Substitutions in a minibinder against a Heliobacterium Spo0A homolog

The surface this binder covered combines a largely hydrophobic helix face, neighbouring loops and the start of another helix. It belongs to the Stage 0 sporulation protein A homolog from Heliobacterium, and a 76-residue minibinder lay against it using its second and third helices.

Target sequence: MPKKVLIVDNSQFMRLLLKKMLIGTEYVVHEASSGSEAIYLWKSIQPDIATVDISMPEMDGFETIKAIKVLYPGAKIIVCSARNHESTVDDALRAGAVDYLVKPITKEKLLSMLKKIL

Starting binder: SEEEIERTKEILIAILEALEGNLEKEDREMAKTALDFLKDPKIKATPKDLEHLTRNTIFLIEQSIEYAKRHGYIPN

The predicted pose of the binder on its target:
């Protein structure tokens, strides 16, 4: 069965950029524009991995990760962060994220990360 | 403002088009994705989108400088 990737980011451009990096790969891509939407969609999509932006304003990525891990303890989550948010990345990893990517994210970094974890 | 958003888009488009041919393949694909987004009349870019587009464009400028160094067009 193909692996499902859920991209969680409140920027339409960022979701498009990451989605295009995965076109033509073995991954099936789903999107969420907020932590709340990601949590809602997790039940039906059951993604194999998610990328979560930690700077979303209405529900920060840190709280999104904690909520998902409470509901789905086996969830695999990669944090996406800006370079100047390193202390927040540490908090996200403590909340249960499996790894992180620093923006700007390249196709090589994204694919390497997905192969490492999946 | 809406006028400032449109001016920012015009500036980003001009920069990204000027980088054409001075980027490695993966970076050219990023530039094309950004151009397609900026030029799509059905998309209303938010301030958050423009922030990311600006950072992406700065990254691509940096990549084009490294490209030029690797290919001998400018000194190290």
């Amino acid at each position: 069965m193909p692996k499902k990737v859920l991209i969680v980011d409140n920027s339409q451009f960022m979701r498009l950029l990451l989605k295009k990096m995965l076109i033509g790969t073995e991954y099936v891509v789903h999107e969420a524009s907020s932590g709340s939407e990601a949590i809602y969609l997790w039940k039906s999509i059951q993604p194999d991995i998610a990328t979560v932006d930690i700077s979303m304003p209405e529900m920060d990525g840190f709280e999104t990760i904690k909520a998902i891990k409470v509901l789905y303890p086996g969830a695999k989550i990669i944090v996406c962060s800006a370079r100047n948010h390193e202390s927040t990345v540490d908090d996200a990893l403590r909340a249960g994220a499996v790894d992180y990517l620093v923006k700007p994210i390249t196709k090589e970094k994204l694919l390497s990360m997905l192969k490492k974890i999946l | 403002s809406e006028e400032e958003i449109e001016r920012t888009k015009e500036i980003l488009i001009a920069i990204l088009e000027a980088l054409e041919g001075n980027l490695e393949k993966e970076d050219r694909e990023m530039a094309k994705t950004a151009l397609d987004f900026l030029k799509d009349p059905k998309i209303k870019a938010t301030p958050k989108d423009l922030e990311h587009l600006t950072r992406n464009t700065i990254f691509l400028i940096e990549q084009s400088i490294e490209y030029a160094k690797r290919h001998g067009y400018i000194p190290n």

All the structures here, and every gain, loss or tie, were estimated by computation rather than measured. Each design was built from and compared with the reference, meaning the best binder up to that point, initially the starting sequence. Residues belong to the binder unless marked as the target's.

1. H71N changed a helix 3 histidine that had no consistent contact with the target. Predicted affinity held level, and the reference was unchanged. The asparagine made no lasting contact either, as expected away from the interface.

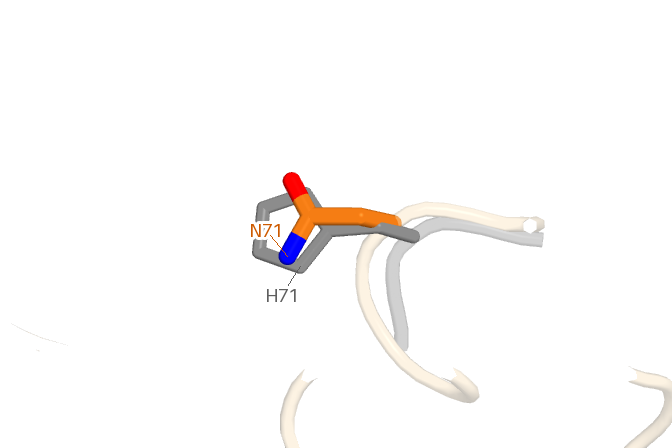
H71N, with no target residue near enough to draw; close-ups show old side chains in gray, new ones in orange and target residues in blue. These views use one predicted model apiece and draw its polar contacts as dashes; some don't hold up in repeat predictions, and the text doesn't count them.

2. K48Y/L53S/N56D altered helix 3, where K48 grazed target N10 and S11, and both L53 and N56 rested against target F13. Predicted affinity fell sharply, and the design was dropped. No reliable binding mode emerged. A small hydroxyl and a charge probably made poor neighbours for the target's phenyl ring, though no substitution was tested alone.

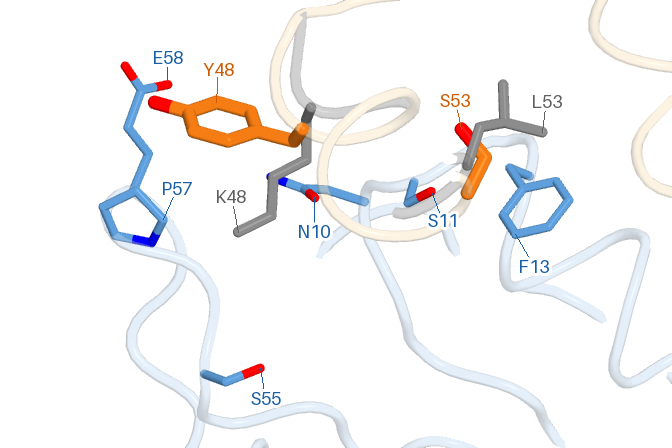
K48Y and L53S, with target N10, S11, F13 and S55.

3. F37M replaced the helix 2 ring lying against target Q12, F13 and L16. The result was a steep fall in predicted affinity, so F37 stayed. The binder's placement became uncertain. Methionine is hydrophobic too, which suggests that this patch needed the broad, rigid shape of a ring.

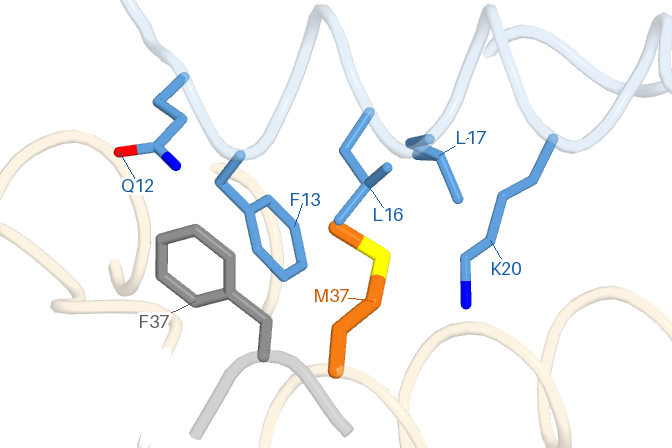
F37M, with target Q12, F13, L16, L17 and K20.

4. E26I/F37Y/K48E changed that ring, the lightly engaged K48, and a helix 2 glutamate that hydrogen-bonded to the backbone of target K107 and E108. Predicted affinity fell, and the reference stood. Y37 kept the ring's partners and E48 hydrogen-bonded to target N10, but I26 could only lean on target K107 and E108, and D49 stopped packing against target F13. The lost backbone bonds may have contributed, but their effect was not isolated.

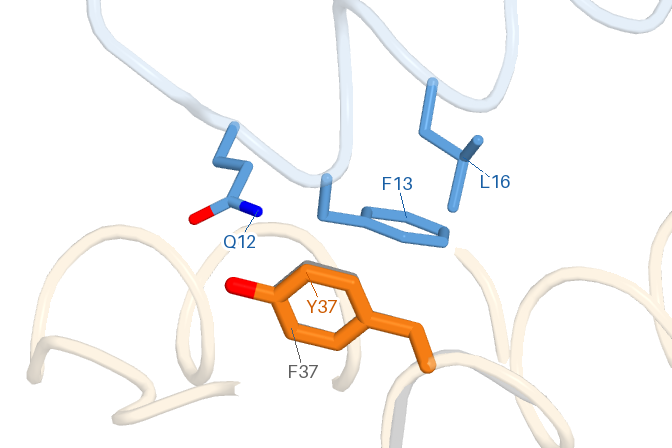
F37Y, with target Q12, F13 and L16.

5. T33W/F37V/K48N again involved F37 and K48, along with a helix 2 threonine touching target L16, L17 and K20. This combination brought a large fall in predicted affinity and was discarded. The complex could not be modelled reliably. Valine probably underfilled the ring's space, and tryptophan may have crowded the threonine's.

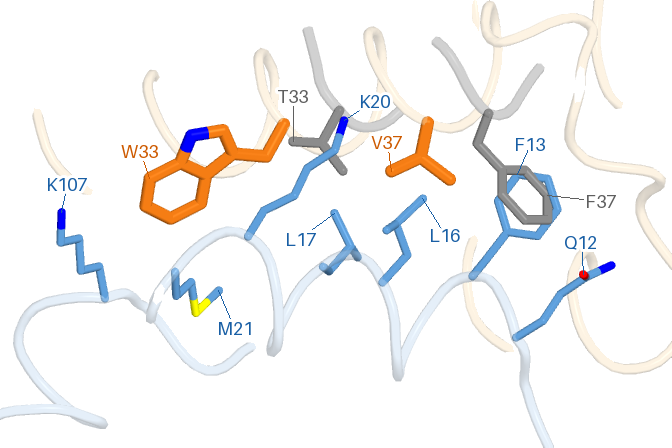
T33W and F37V, with target Q12, F13, L16, L17 and K20.

6. F37M/L53N/F59M changed F37 and L53, both beside target F13, and the helix 3 phenylalanine resting on target P104. Predicted affinity fell a long way, leaving the reference in place. No dependable arrangement was found. F37M had done similar damage alone, so little could be learned about the other substitutions.

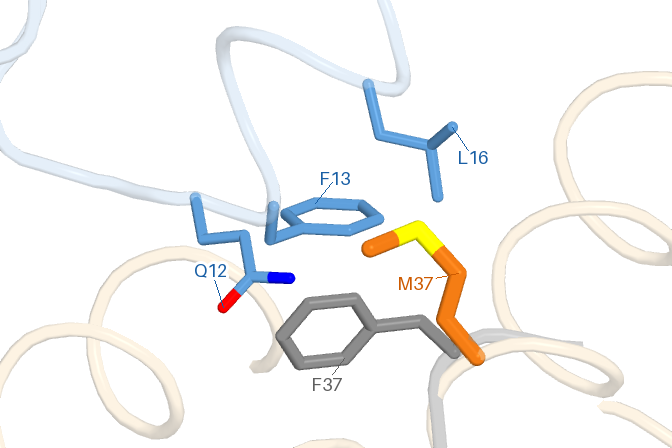
F37M near target Q12, F13 and L16, with the variant superimposed on the earlier design's pose.

7. I43M replaced a loop isoleucine that just reached target Q12. There was no real change in predicted affinity, and I43 was retained. Methionine made fuller contact with that glutamine, but extra packing against a polar residue at the rim apparently counted for little.

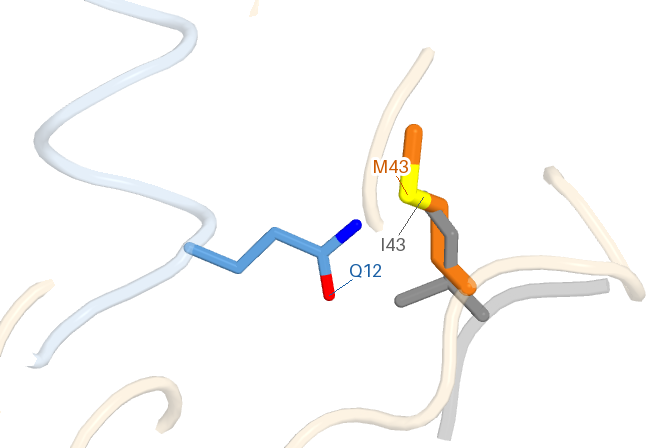
I43M, with target Q12.

8. E26L/K48L/F59N exchanged the glutamate bonded to the target backbone, the lysine near target N10 and S11, and the ring on target P104. Predicted affinity fell, and none was kept. The binder's position was unresolved. Leucine cannot reproduce glutamate's hydrogen bonds, and asparagine offers a proline little nonpolar surface, so either could have mattered.

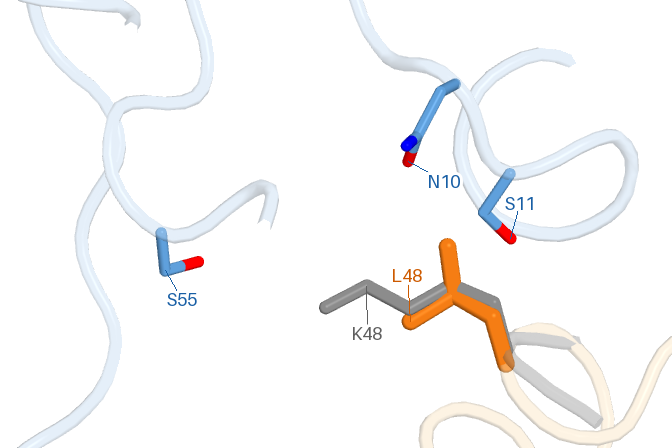
K48L, with target N10, S11 and S55.

9. E26S/A34E/H52Y changed E26, a helix 2 alanine touching target F13, and a helix 3 histidine set against target S11, F13 and M14. Predicted affinity stayed about the same, as did the reference. S26 lost steady contact, while E34 still touched target F13. Y52 kept the histidine's partners and added a hydrogen bond to target K103, and F59 reached target T106. Gains may have offset losses; either way, E26 was not indispensable in this combination.

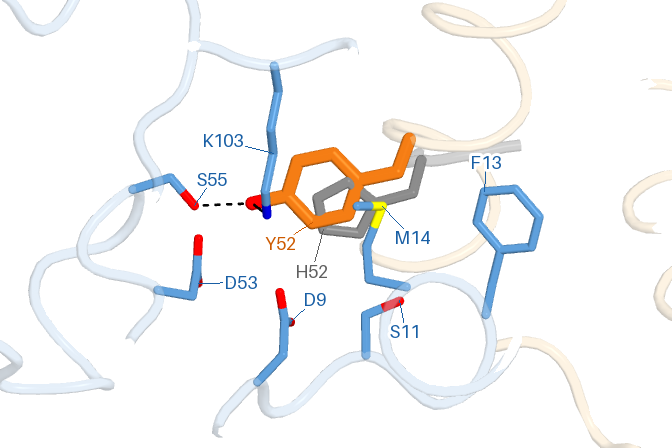
H52Y, with target S11, F13, M14 and K103.

10. F59K put a lysine in place of the ring covering target P104. Predicted affinity fell heavily, so phenylalanine remained. The model gave no trustworthy docking. A flexible, charged side chain probably covered proline poorly, and nearby target R83 may have repelled it.

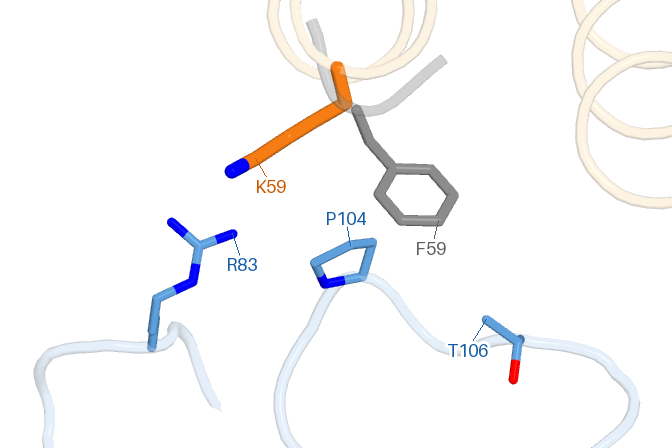
F59K, with target R83, P104 and T106.

11. F37S/K48H/F59L replaced the rings on target F13 and P104, plus the lysine skimming target N10 and S11. A large fall in predicted affinity ruled it out. No convincing complex formed in the model. Given the result for F37M, the much smaller serine was the likeliest cause.

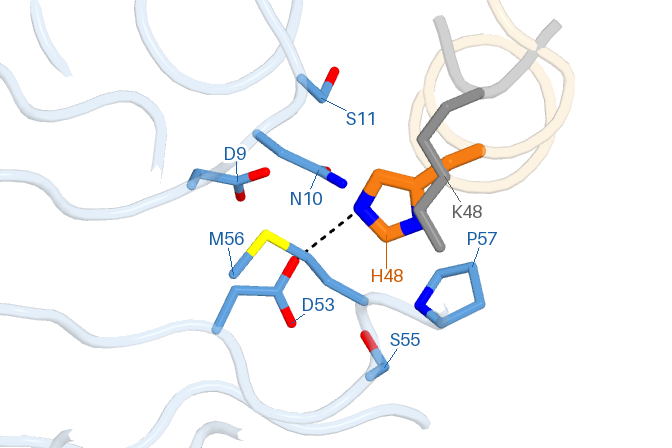
K48H, with target N10, S11 and S55.

12. D49N changed a helix 3 aspartate that hydrogen-bonded to target S11 and the backbone of target Q12 and F13, and also touched the latter residue. Predicted affinity fell steeply, and D49 was kept. The binding mode became uncertain despite the similar side-chain size. A carboxylate suits the exposed backbone NH groups at the start of a target helix, and asparagine, with no charge and one oxygen replaced by a donor, probably could not cap them as well.

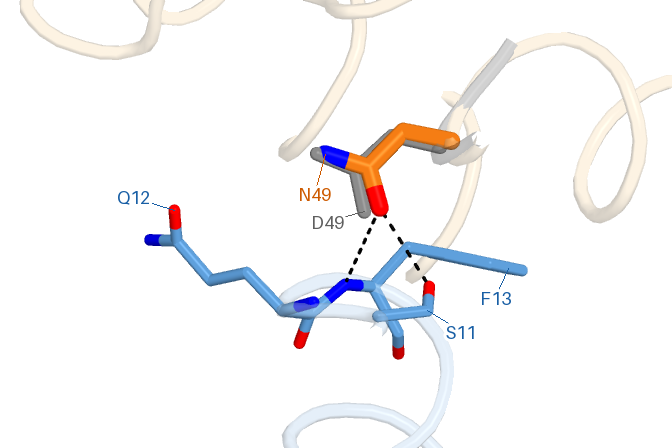
D49N, with target S11, Q12 and F13.

13. H52N replaced the histidine against target S11, F13 and M14. Predicted affinity rose greatly, and this design became the reference. N52 hydrogen-bonded to target S11 and K103 while still touching target F13 and M14. K48 gained a hydrogen bond to target S55, and R55 settled against target K103 despite their like charges, although D36 lost its salt bridge to target K20. The compact amide seems to have fitted this partly polar site better than a ring did.

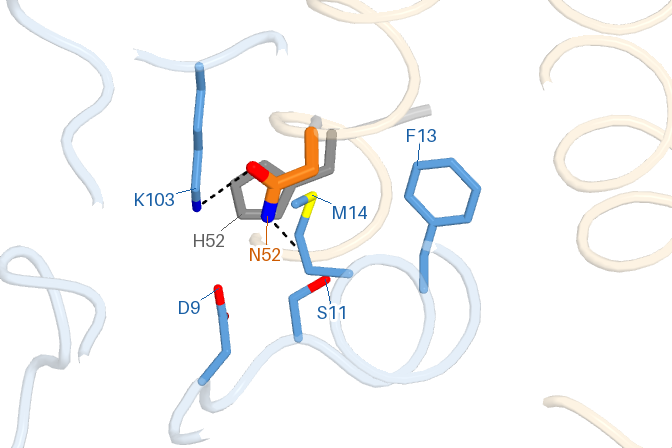
H52N, with target S11, F13, M14 and K103.

14. F37L, made on the new reference, swapped the ring against target Q12, F13 and L16 for leucine. Predicted affinity fell sharply, and the substitution was rejected. Leucine touched the same residues and the salt bridge from D36 to target K20 returned, but D49 lost packing with target F13, and R55 with target P104. Keeping the same partners apparently did not mean keeping the same fit.

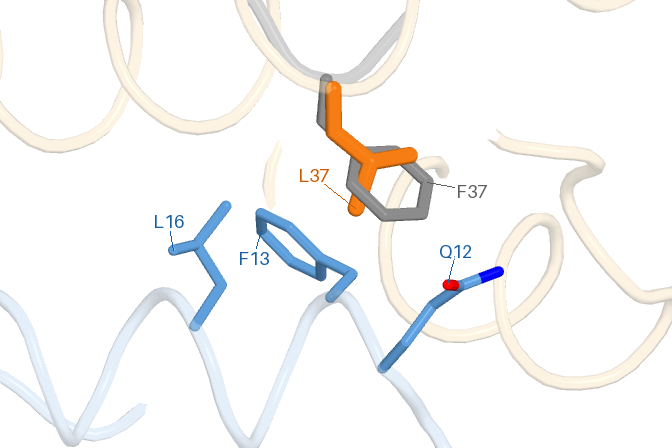
F37L, with target Q12, F13 and L16.

15. F37W enlarged the ring on that same patch. Predicted affinity fell, though less than with leucine, and F37 stayed. Tryptophan kept the contacts and hydrogen-bonded to target Q12, but N52 no longer touched target F13. An aromatic seemed to be preferred here, with the indole perhaps too bulky.

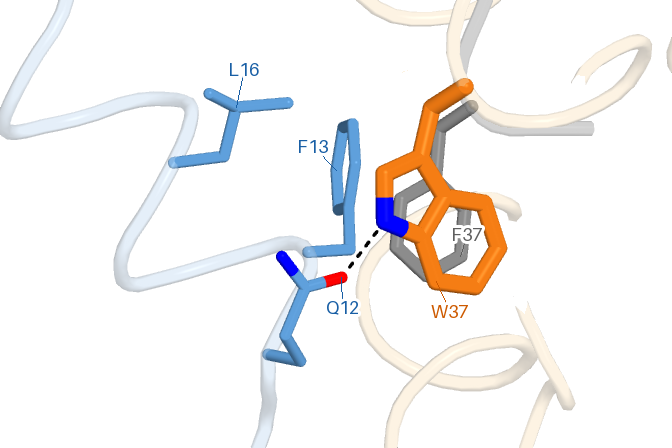
F37W, with target Q12, F13 and L16.

16. R28Q/T33I/A34M changed helix 2, where R28 had no regular partner, T33 met target L16, L17 and K20, and A34 met target F13. Predicted affinity rose, and all three were carried into the next reference. Q28 stayed clear of the target, while I33 and M34 kept their predecessors' partners. More nonpolar surface against the hydrophobic helix was a plausible reason, but no single substitution could be credited.

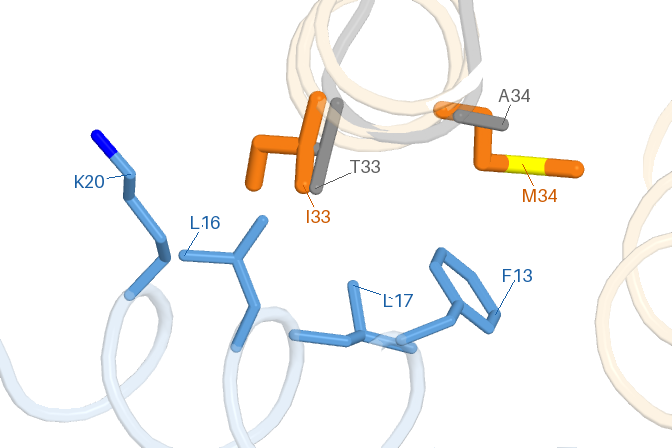
T33I and A34M, with target F13, L16, L17 and K20.

17. M30I/L53V/F59L changed a helix 2 methionine brushing target L17, M21 and I105, the leucine on target F13, and the ring now spanning target P104 and T106. Predicted affinity was essentially unchanged, so the reference stood. I30 lay against target L17, V53 against target F13 and L59 against target P104 only, while N56 lost touch with target F13. These positions appeared to tolerate other hydrophobic side chains, at least together.

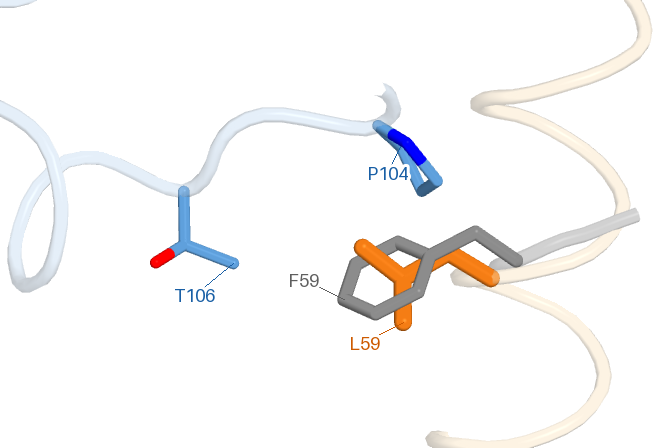
F59L, with target P104 and T106.

18. E26R/M34L/F37M replaced the glutamate bonded to the backbone of target K107 and E108, and both M34 and F37 beside target F13. Predicted affinity fell by a wide margin, and the design was set aside. The binder shifted: R26 formed a salt bridge with target E108, L34 moved to target L17, and M37 slid toward target L17 and K20. I33 left target L16 and L17, and D49 lost its backbone bond to target Q12. Removing the ring probably helped unseat helix 2, consistent with F37M alone.

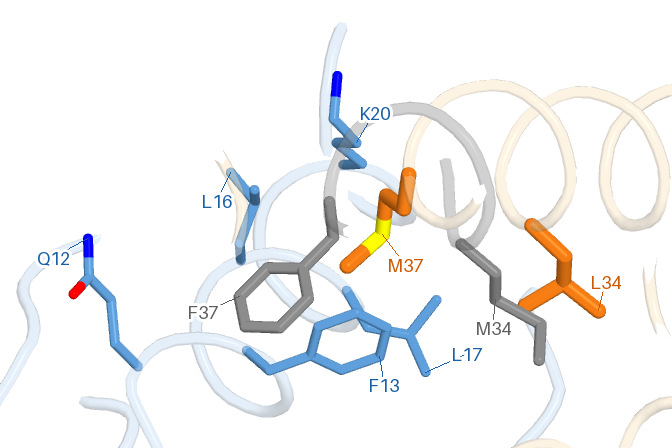
F37M and M34L, with target Q12, F13, L16, L17 and K20.

The best overall was design 16, carrying R28Q/T33I/A34M/H52N. Its predicted affinity was far above that of the starting binder, and its interface was modelled with confidence.

Final binder: SEEEIERTKEILIAILEALEGNLEKEDQEMAKIMLDFLKDPKIKATPKDLENLTRNTIFLIEQSIEYAKRHGYIPN

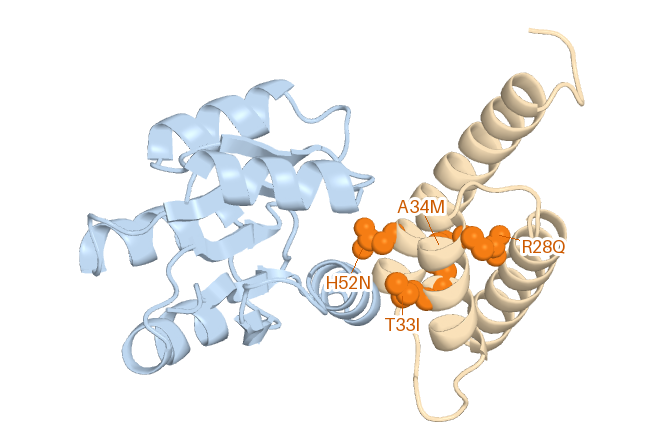
The final complex, with the target in pale blue, the binder in pale orange and side chains that differ from the start as orange spheres.

The predictions favored a binder that surrounds target F13, here using M34, F37, D49, N52, L53 and N56. They favored phenylalanine at 37, aspartate at 49 to cap the target helix, and asparagine at 52 to link target S11 and K103. Hydrophobic side chains suited 53 and 59, the latter covering target P104, and isoleucine at 33 with methionine at 34 did well as part of a combined change. E26 and K48 supplied hydrogen bonds whose individual value remained unclear, while changes at 43 and 71 made little difference. The things to avoid, by these predictions, were a non-aromatic or oversized residue at 37, loss of the carboxylate at 49, and lysine at 59.